# Mutating a nanobody against PHLDB1

The target was human Pleckstrin homology-like domain family B member 1 (PHLDB1).

Target sequence: SKVCRGYLVKMGGKIKSWKKRWFVFDRLKRTLSYYVDKHETKLKGVIYFQAIEEVYYDHLRSAAKKRFFRFTMVTESPNPALTFCVKTHDRLYYMVAPSAEAMRIWMDVIVTGAE

Starting nanobody, numbered sequentially: EVQLVESGGGLVQPGGSLRLSCAASGFTFDDYYMSWVRQAPGKGLEWIGRIYSGGSTSYNPSLKSLVTISRDNSKNTLYLQMNSLRAEDTATYYCARELYFVRTDSSGKTTYYMDVWGQGTTVTVSS

Backbone model:
């Protein structure tokens, strides 16, 4: 699909707390943006497809690369089984999906968009 | 123990169709990307395509019109449907588990890791 919208819970940048954000994936604009809520009036951030370096499921990646990425992911996610990660040059984003099915859909659109 | 077992290979006539299966065990099948790869006698490995954990697919452009990859997560099974088979499609067909997407630098190169492979199933296309 060309656009995917929905709420995900993400770790905040400055204050380490889990926040609910409205995410908008747009294949034509090549962006993954997030807003305060579904009204899309207050943009909180943008992830450009070309900035994405890695996308992975938290529970699978932690076992494989624990010494580089594991410390903050394991101890802070409220639900590691529903958490996926997007790594850019400057930041590691942690997103918690509302279900395993939603998680896999978000992973599909992001990965196919960024490759 | 993590295992992938391919089946469904055999002798088929040119123009025929065949569906290969790959039975997965020992891991959470639903969360992994899966690929099909083949190797003709005396040749190198040829990537056929990938199915992502959410059901999207990507194919080798040279094979796209001939193949369809699907998965049934309730049966932990990956499928490869092949149509209009030719003698050049004679090969050993492997399924492989992939873990994640990696782009290692700003050059835009995309890498996937195939960490578990099956033993292969042989397809022979011959009159």

All structures and binding outcomes here were predicted from computed models of the complex, and none was measured.

## Y33F/V102K

The binder's Y33, in CDR1, rested against target V111, while V102 in CDR3 only grazed target E53 and E54. Applied to this binder, Y33F/V102K was predicted to benefit binding, and the variant became the reference.

F33 reached target M107 as well as V111, and K102 lay against target E54. Losing the hydroxyl may have suited the hydrophobic patch, and lysine its acidic neighbor, but neither mutation was tested alone.

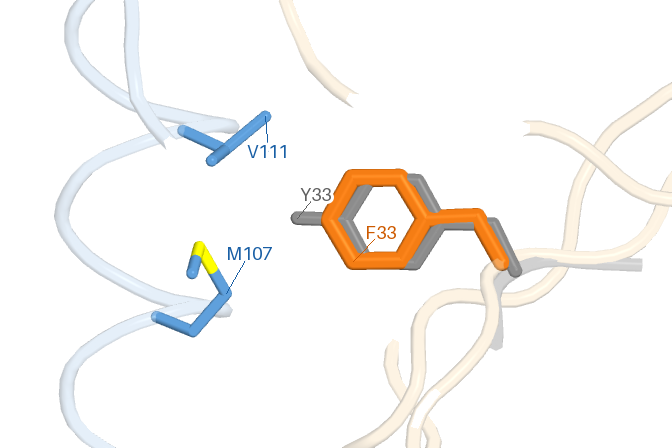
Y33F beside target M107 and V111, with the old side chain gray, the new one orange and target residues blue. Only one of the repeated predictions is pictured each time, with dashes for its possible hydrogen bonds; only those that persist from model to model count as bonds in the text.

## F33Y/S56Y

Binder F33 touched target M107 and V111, and S56 in CDR2 hydrogen-bonded to target D108. The F33Y/S56Y variant was expected to bind more weakly than the reference and was dropped.

Y33 no longer reached M107, and Y56 met target T112 instead of D108. Either the smaller hydrophobic contact or the lost hydrogen bonds could have been responsible.

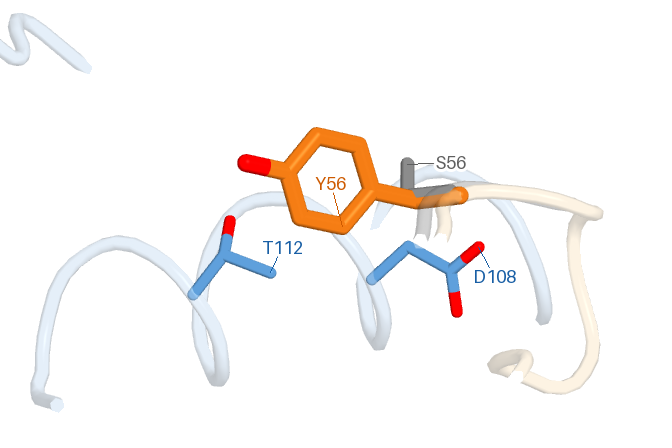
S56Y with target D108 and T112.

## D31L/S53T/E98D

Binder D31 touched target Y57, hydrogen-bonded to H59 and formed a salt bridge with R104. Binder S53 contacted target Y57 and R104, while E98 had no stable partner. Together, the mutations improved the predicted affinity, giving a new reference.

L31 met target M103 and made a backbone hydrogen bond to Y57, T53 bonded to the R104 backbone, and D98 only brushed Y57. Binder Y32 and F33 also gained contacts with Y57, so CDR1 may have seated better as a whole.

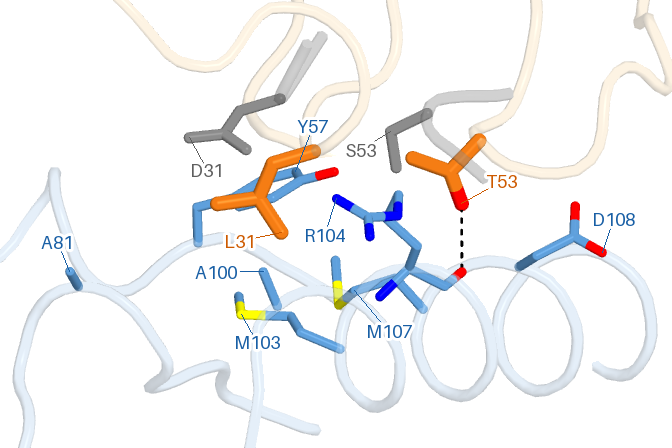
D31L and S53T near target Y57, M103, R104 and D108.

## L31D/F33W/G54Y/L99I/Y100K

Binder L31, F33 and G54 lined the target helix at M103, M107/V111 and D108, respectively. In CDR3, L99 paired with the backbone of target Y57, and Y100 contacted target E54 and Y56. In the model, the combination appeared to have little effect on binding, so the reference stayed.

W33 added target V55 and a hydrogen bond to D108, Y54 covered target R104 and I105, and I99 reached target L60. D31 and K100 formed salt bridges with R104 and E54. Losses, including the M103 contact, may have offset these gains.

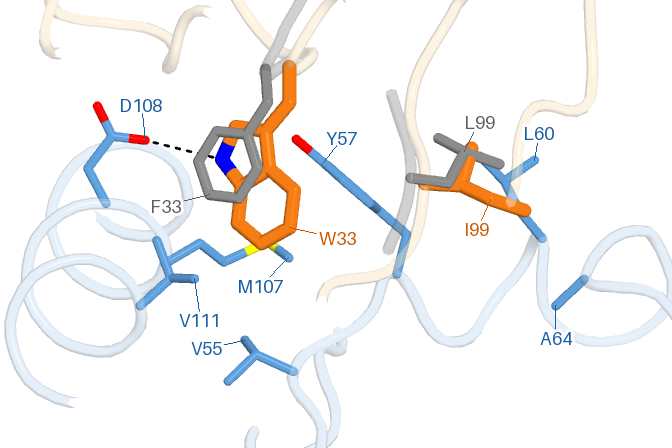
F33W and L99I among target V55, Y57, L60 and D108.

## F33W/G54R/L99I/Y100K/K109E

Binder F33 and L99 both touched target Y57, G54 bonded to target D108, and Y100 to target E54. Binder K109 had no lasting contact. When these mutations entered the reference, predicted binding was essentially unchanged, and they were not kept.

W33 again reached target V55 and D108, R54 touched target I105, and E109 stayed free. K100 paired with E54 but sat near target R61, whose positive charge may have reduced the benefit.

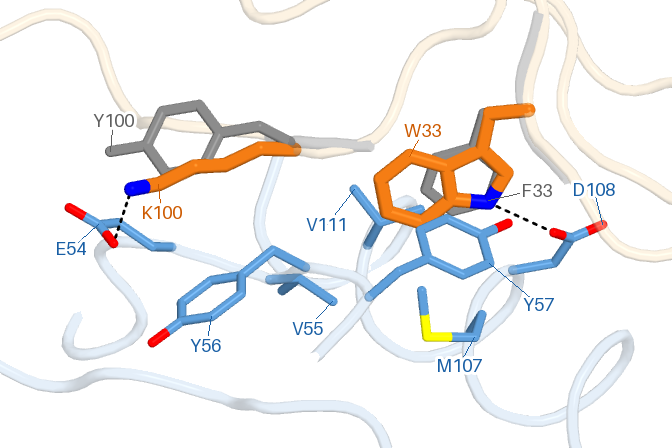
F33W and Y100K with target E54, Y56, Y57 and D108.

## F33W/L99I/Y100K

Binder F33 lay against target Y57, M107 and V111, L99 against Y57 and H59, and Y100 against E54 and Y56. The variant's modelled interaction lost strength against the reference, and it was discarded.

W33 and K100 made their added contacts as before, while binder F101 again lost target A114. The contacts did not clearly explain the decline. Both related neutral variants had a larger residue at binder position 54, which may have compensated.

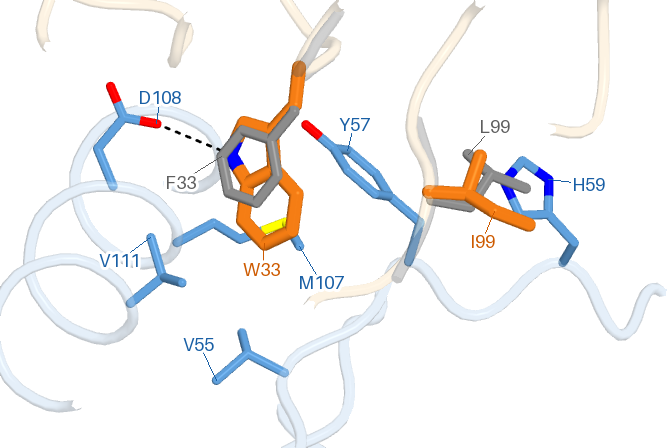
F33W and L99I near target V55, Y57, H59 and M107.

## Y100K/K102Y

Binder Y100 hydrogen-bonded to target E54 and leaned on Y56, and binder K102 also touched E54. Applied to the reference, the pair was predicted to be strongly detrimental and was rejected.

K100 formed a salt bridge with E54, and Y102 still touched it. Binder L99 lost target H59, and binder R103 lost target Q50. A bulky ring at 102 may have disturbed CDR3, though these shifts hardly accounted for so large a loss.

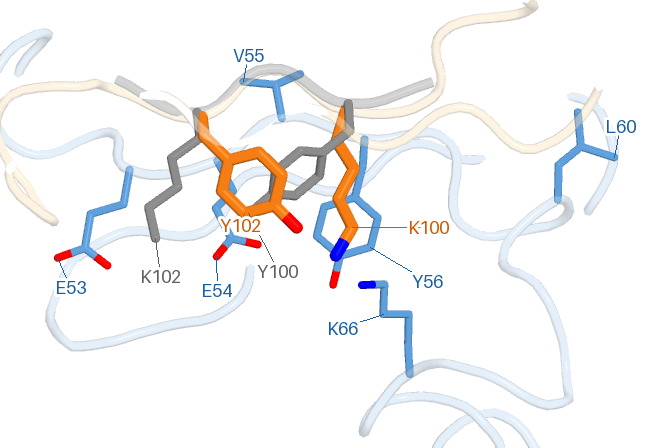
Y100K and K102Y around target E53, E54 and Y56.

## G54Y/K102R

Binder G54 made a backbone hydrogen bond to target D108, and K102 lay beside target E54. The variant was expected to bind about as tightly as the reference, which was retained.

Y54 gained target R104 and I105 but lacked the D108 bond, possibly an even trade. R102 kept the E54 contact, as would suit a swap that preserves charge.

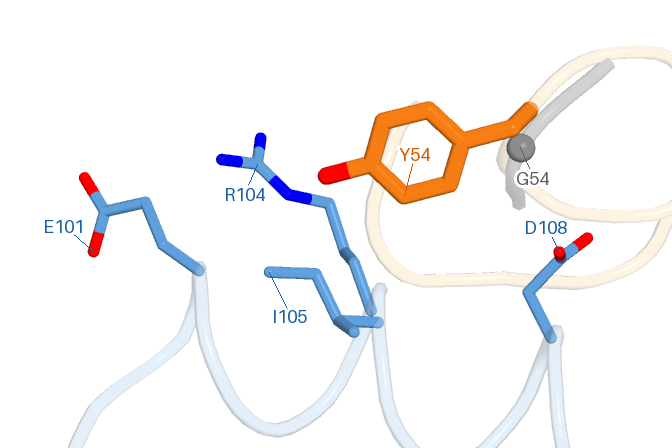
G54Y beside target R104, I105 and D108.

## F33W/G54Y/L99I/D105P

Binder F33 touched target Y57, M107 and V111, G54 bonded to D108, and L99 touched Y57 and H59. D105 in CDR3 had no persistent partner. Introduced together, the mutations gave an improved computed affinity and were carried forward.

W33 added target V55 and D108, Y54 covered target R104 and I105 while retaining the D108 bond, and I99 reached target L60. P105 made no stable contact but may have stiffened the loop. Unlike the earlier W33 variants, this one also kept binder Y100, so no single mutation could be credited.

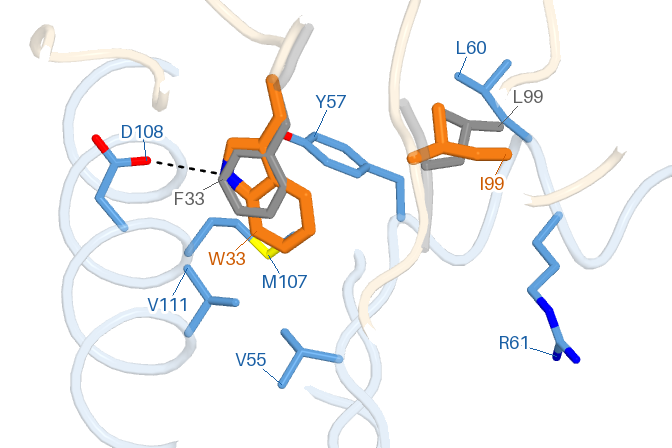
F33W and L99I with target V55, Y57, L60 and V111.

## T53S/Y54R

Binder T53 hydrogen-bonded to target R104 and D108, and Y54 lay over R104 and I105. T53S/Y54R appeared to impair binding in the model and was set aside.

S53 kept only part of the hydrogen bonding, and R54 left R104 while forming a salt bridge with D108. The new charge pair apparently could not replace the close fit of threonine and tyrosine.

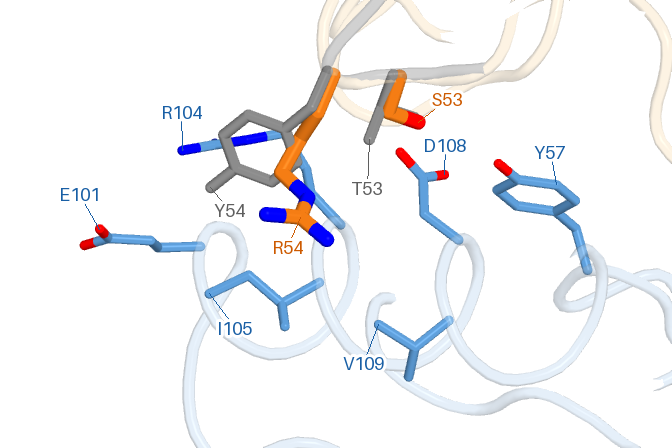
T53S and Y54R near target R104, I105 and D108.

## T53S/Y100K/K102I

Binder T53 sat against target R104 and D108, while Y100 and K102 shared target E54. With all three mutated, predicted binding was left essentially unchanged, and the reference stood.

S53 still bonded to D108, K100 paired with E54, and I102 merely skimmed target E53. The new lysine may have stood in for the one removed, although it had not rescued the variant with tyrosine at 102.

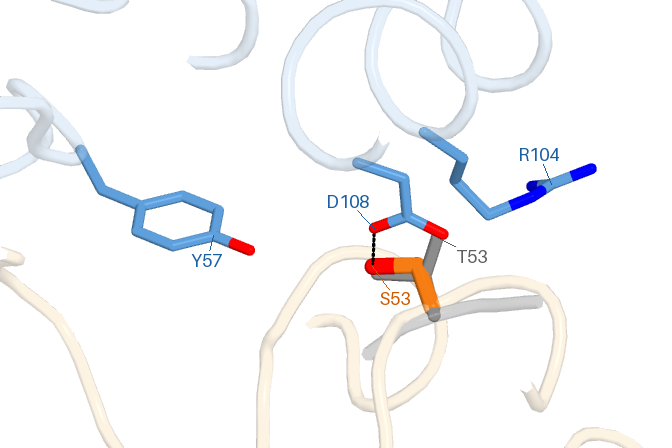
T53S with target Y57, R104 and D108.

## R103K

R103 in CDR3 hydrogen-bonded to the backbone of target F49, I52 and A114, and its main chain paired with target E53. The variant's predicted interaction kept the strength of the reference, and the mutation was not adopted.

K103 reproduced those bonds, suggesting that either long, positive side chain could serve this cluster of backbone carbonyls.

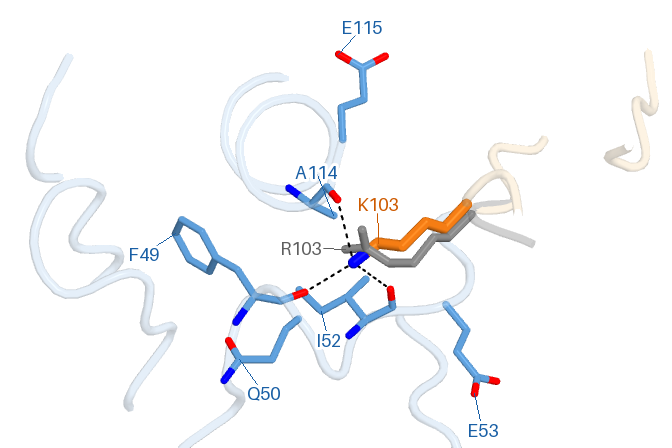
R103K among target F49, I52, E53 and A114.

## Y52H/Y112D

Y52 in CDR2 touched target V111 and T112 and hydrogen-bonded to E115, whereas binder Y112 had no consistent contact. Y52H/Y112D was predicted to be beneficial and became the reference.

The smaller H52 settled against target D108 and V111, and binder Y54 gained a hydrogen bond to target E101. D112 found no stable partner, so any contribution from it was probably indirect, perhaps through loop shape or charge.

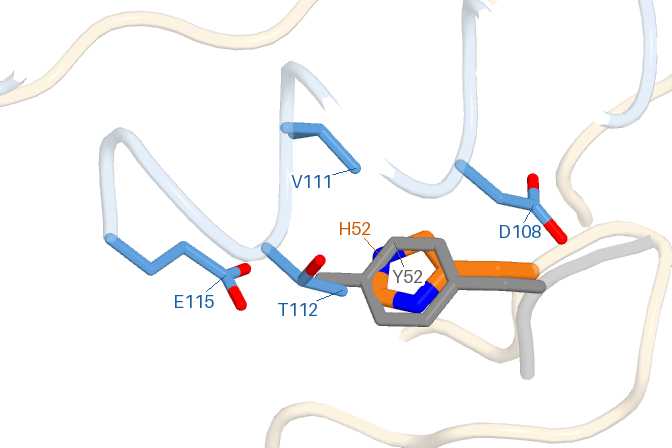
Y52H beside target D108, V111, T112 and E115.

## Y54R/Y100K

Binder Y54 contacted target E101, R104, I105 and D108, and Y100 contacted target E54, Y56 and R61. The variant was expected to bind about as tightly as the reference and was not taken further.

R54 formed a salt bridge with D108 and K100 with E54, but binder D30 lost its own with R104. The new charge pairs seemed only to balance that loss and the missing aromatic contacts.

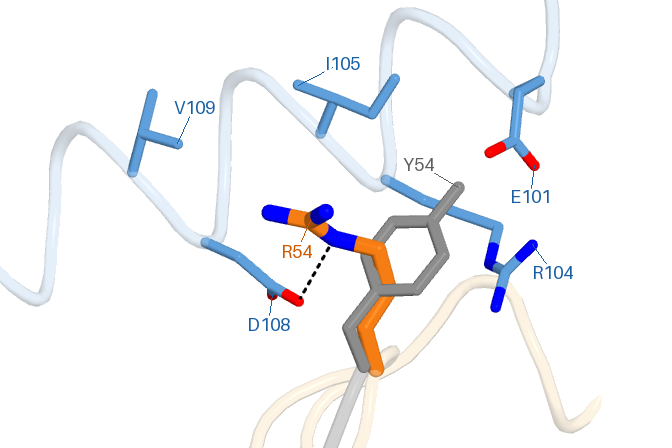
Y54R with target E101, R104, I105 and D108.

## H52Y/Y100K

Binder H52 rested on target D108 and V111, and Y100 spanned target E54, Y56 and R61. Introduced into the binder, the pair gave a conserved predicted affinity, leaving the reference in place.

Y52 recovered its hydrogen bond to target E115, and K100 again paired with E54. This hinted that histidine was not the sole source of the Y52H/Y112D gain, though Y100K blurred the comparison.

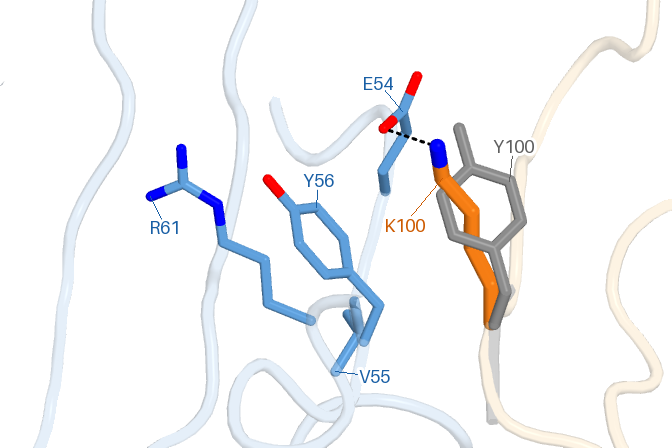
Y100K near target E54, Y56 and R61.

## Y54R/D112Y

Binder Y54 covered target R104 and I105 and bonded to E101 and D108, while binder D112 had no regular partner. In the model, Y54R/D112Y appeared to impair binding, and it was dropped.

R54 again formed a salt bridge with D108, Y112 made no stable contact, and CDR1 lost contacts with target A100 and L60. Since Y54R had been tolerated alongside Y100K, the result pointed tentatively to an indirect role for D112.

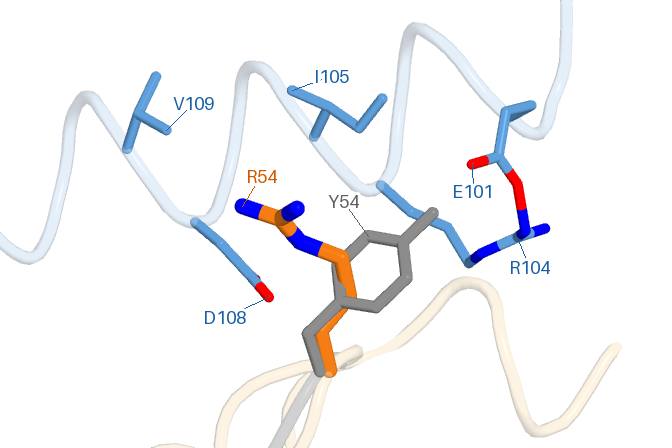
Y54R beside target E101, I105 and D108.

## M114Y

M114 in CDR3 made no sustained contact with the target. When M114Y was introduced, predicted binding improved slightly, and the variant became the reference.

Y114 had no stable target partner either, so the contacts did not explain this small gain.

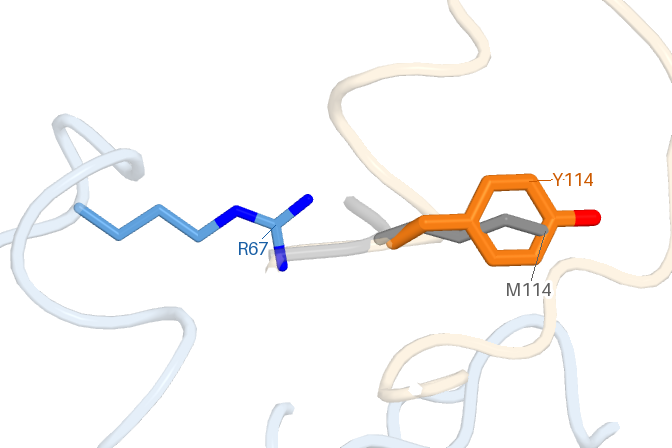
M114Y with target R67.

## S58K

S58 in CDR2 hydrogen-bonded to target E115. The S58K variant's computed interaction kept the strength of the reference, and serine was retained.

K58 touched E115 without that hydrogen bond, and binder K102 gained a salt bridge with target E54. These changes may simply have cancelled out.

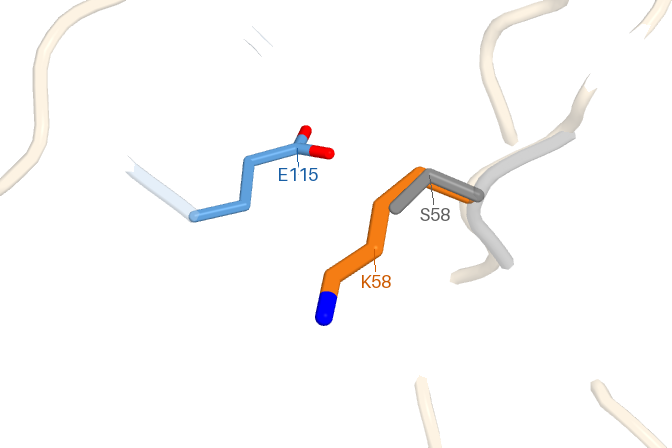
S58K beside target E115.

## The final design and what the predictions favored

The best design was the M114Y variant, predicted to bind far better than the start, with a confidently modelled interface. It carried D31L/Y33W/Y52H/S53T/G54Y/E98D/L99I/V102K/D105P/Y112D/M114Y.

Final sequence: EVQLVESGGGLVQPGGSLRLSCAASGFTFDLYWMSWVRQAPGKGLEWIGRIHTYGSTSYNPSLKSLVTISRDNSKNTLYLQMNSLRAEDTATYYCARDIYFKRTPSSGKTTDYYDVWGQGTTVTVSS

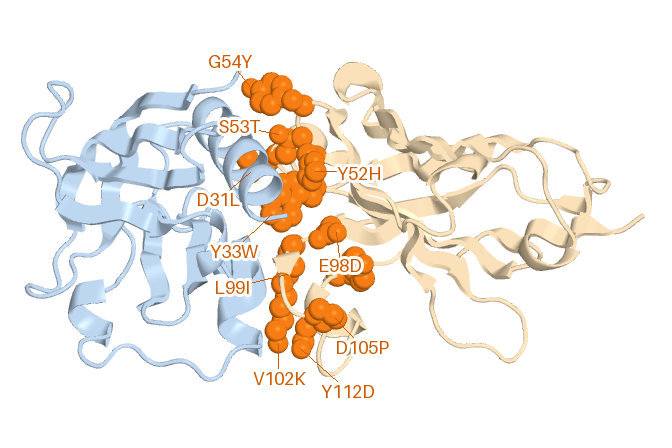
The final complex, with the target pale blue, the binder pale orange and side chains that differ from the start as orange spheres.

Along the target helix, the predictions favored hydrophobic binder residues: leucine at 31 against target M103, tryptophan or phenylalanine at 33 against M107 and V111, and tyrosine at 54 over R104 and I105. They also favored hydrogen bonds to target D108, including those from binder T53. Most of these preferences came from combined mutations.

Along the target strand, the favored designs paired the backbones of binder I99 and F101 with target Y57 and V55. They kept tyrosine at 100, lysine at 102 beside target E54, and a long, positive hydrogen-bond donor at 103. Binder P105, D112 and Y114 accompanied predicted gains without stable target contacts.

The predictions argued against the combinations that put tyrosine at binder position 56 or 102. They also gave no reason to trade binder Y54 or Y100 for a positive residue: despite the new salt bridges, those variants at best matched their reference.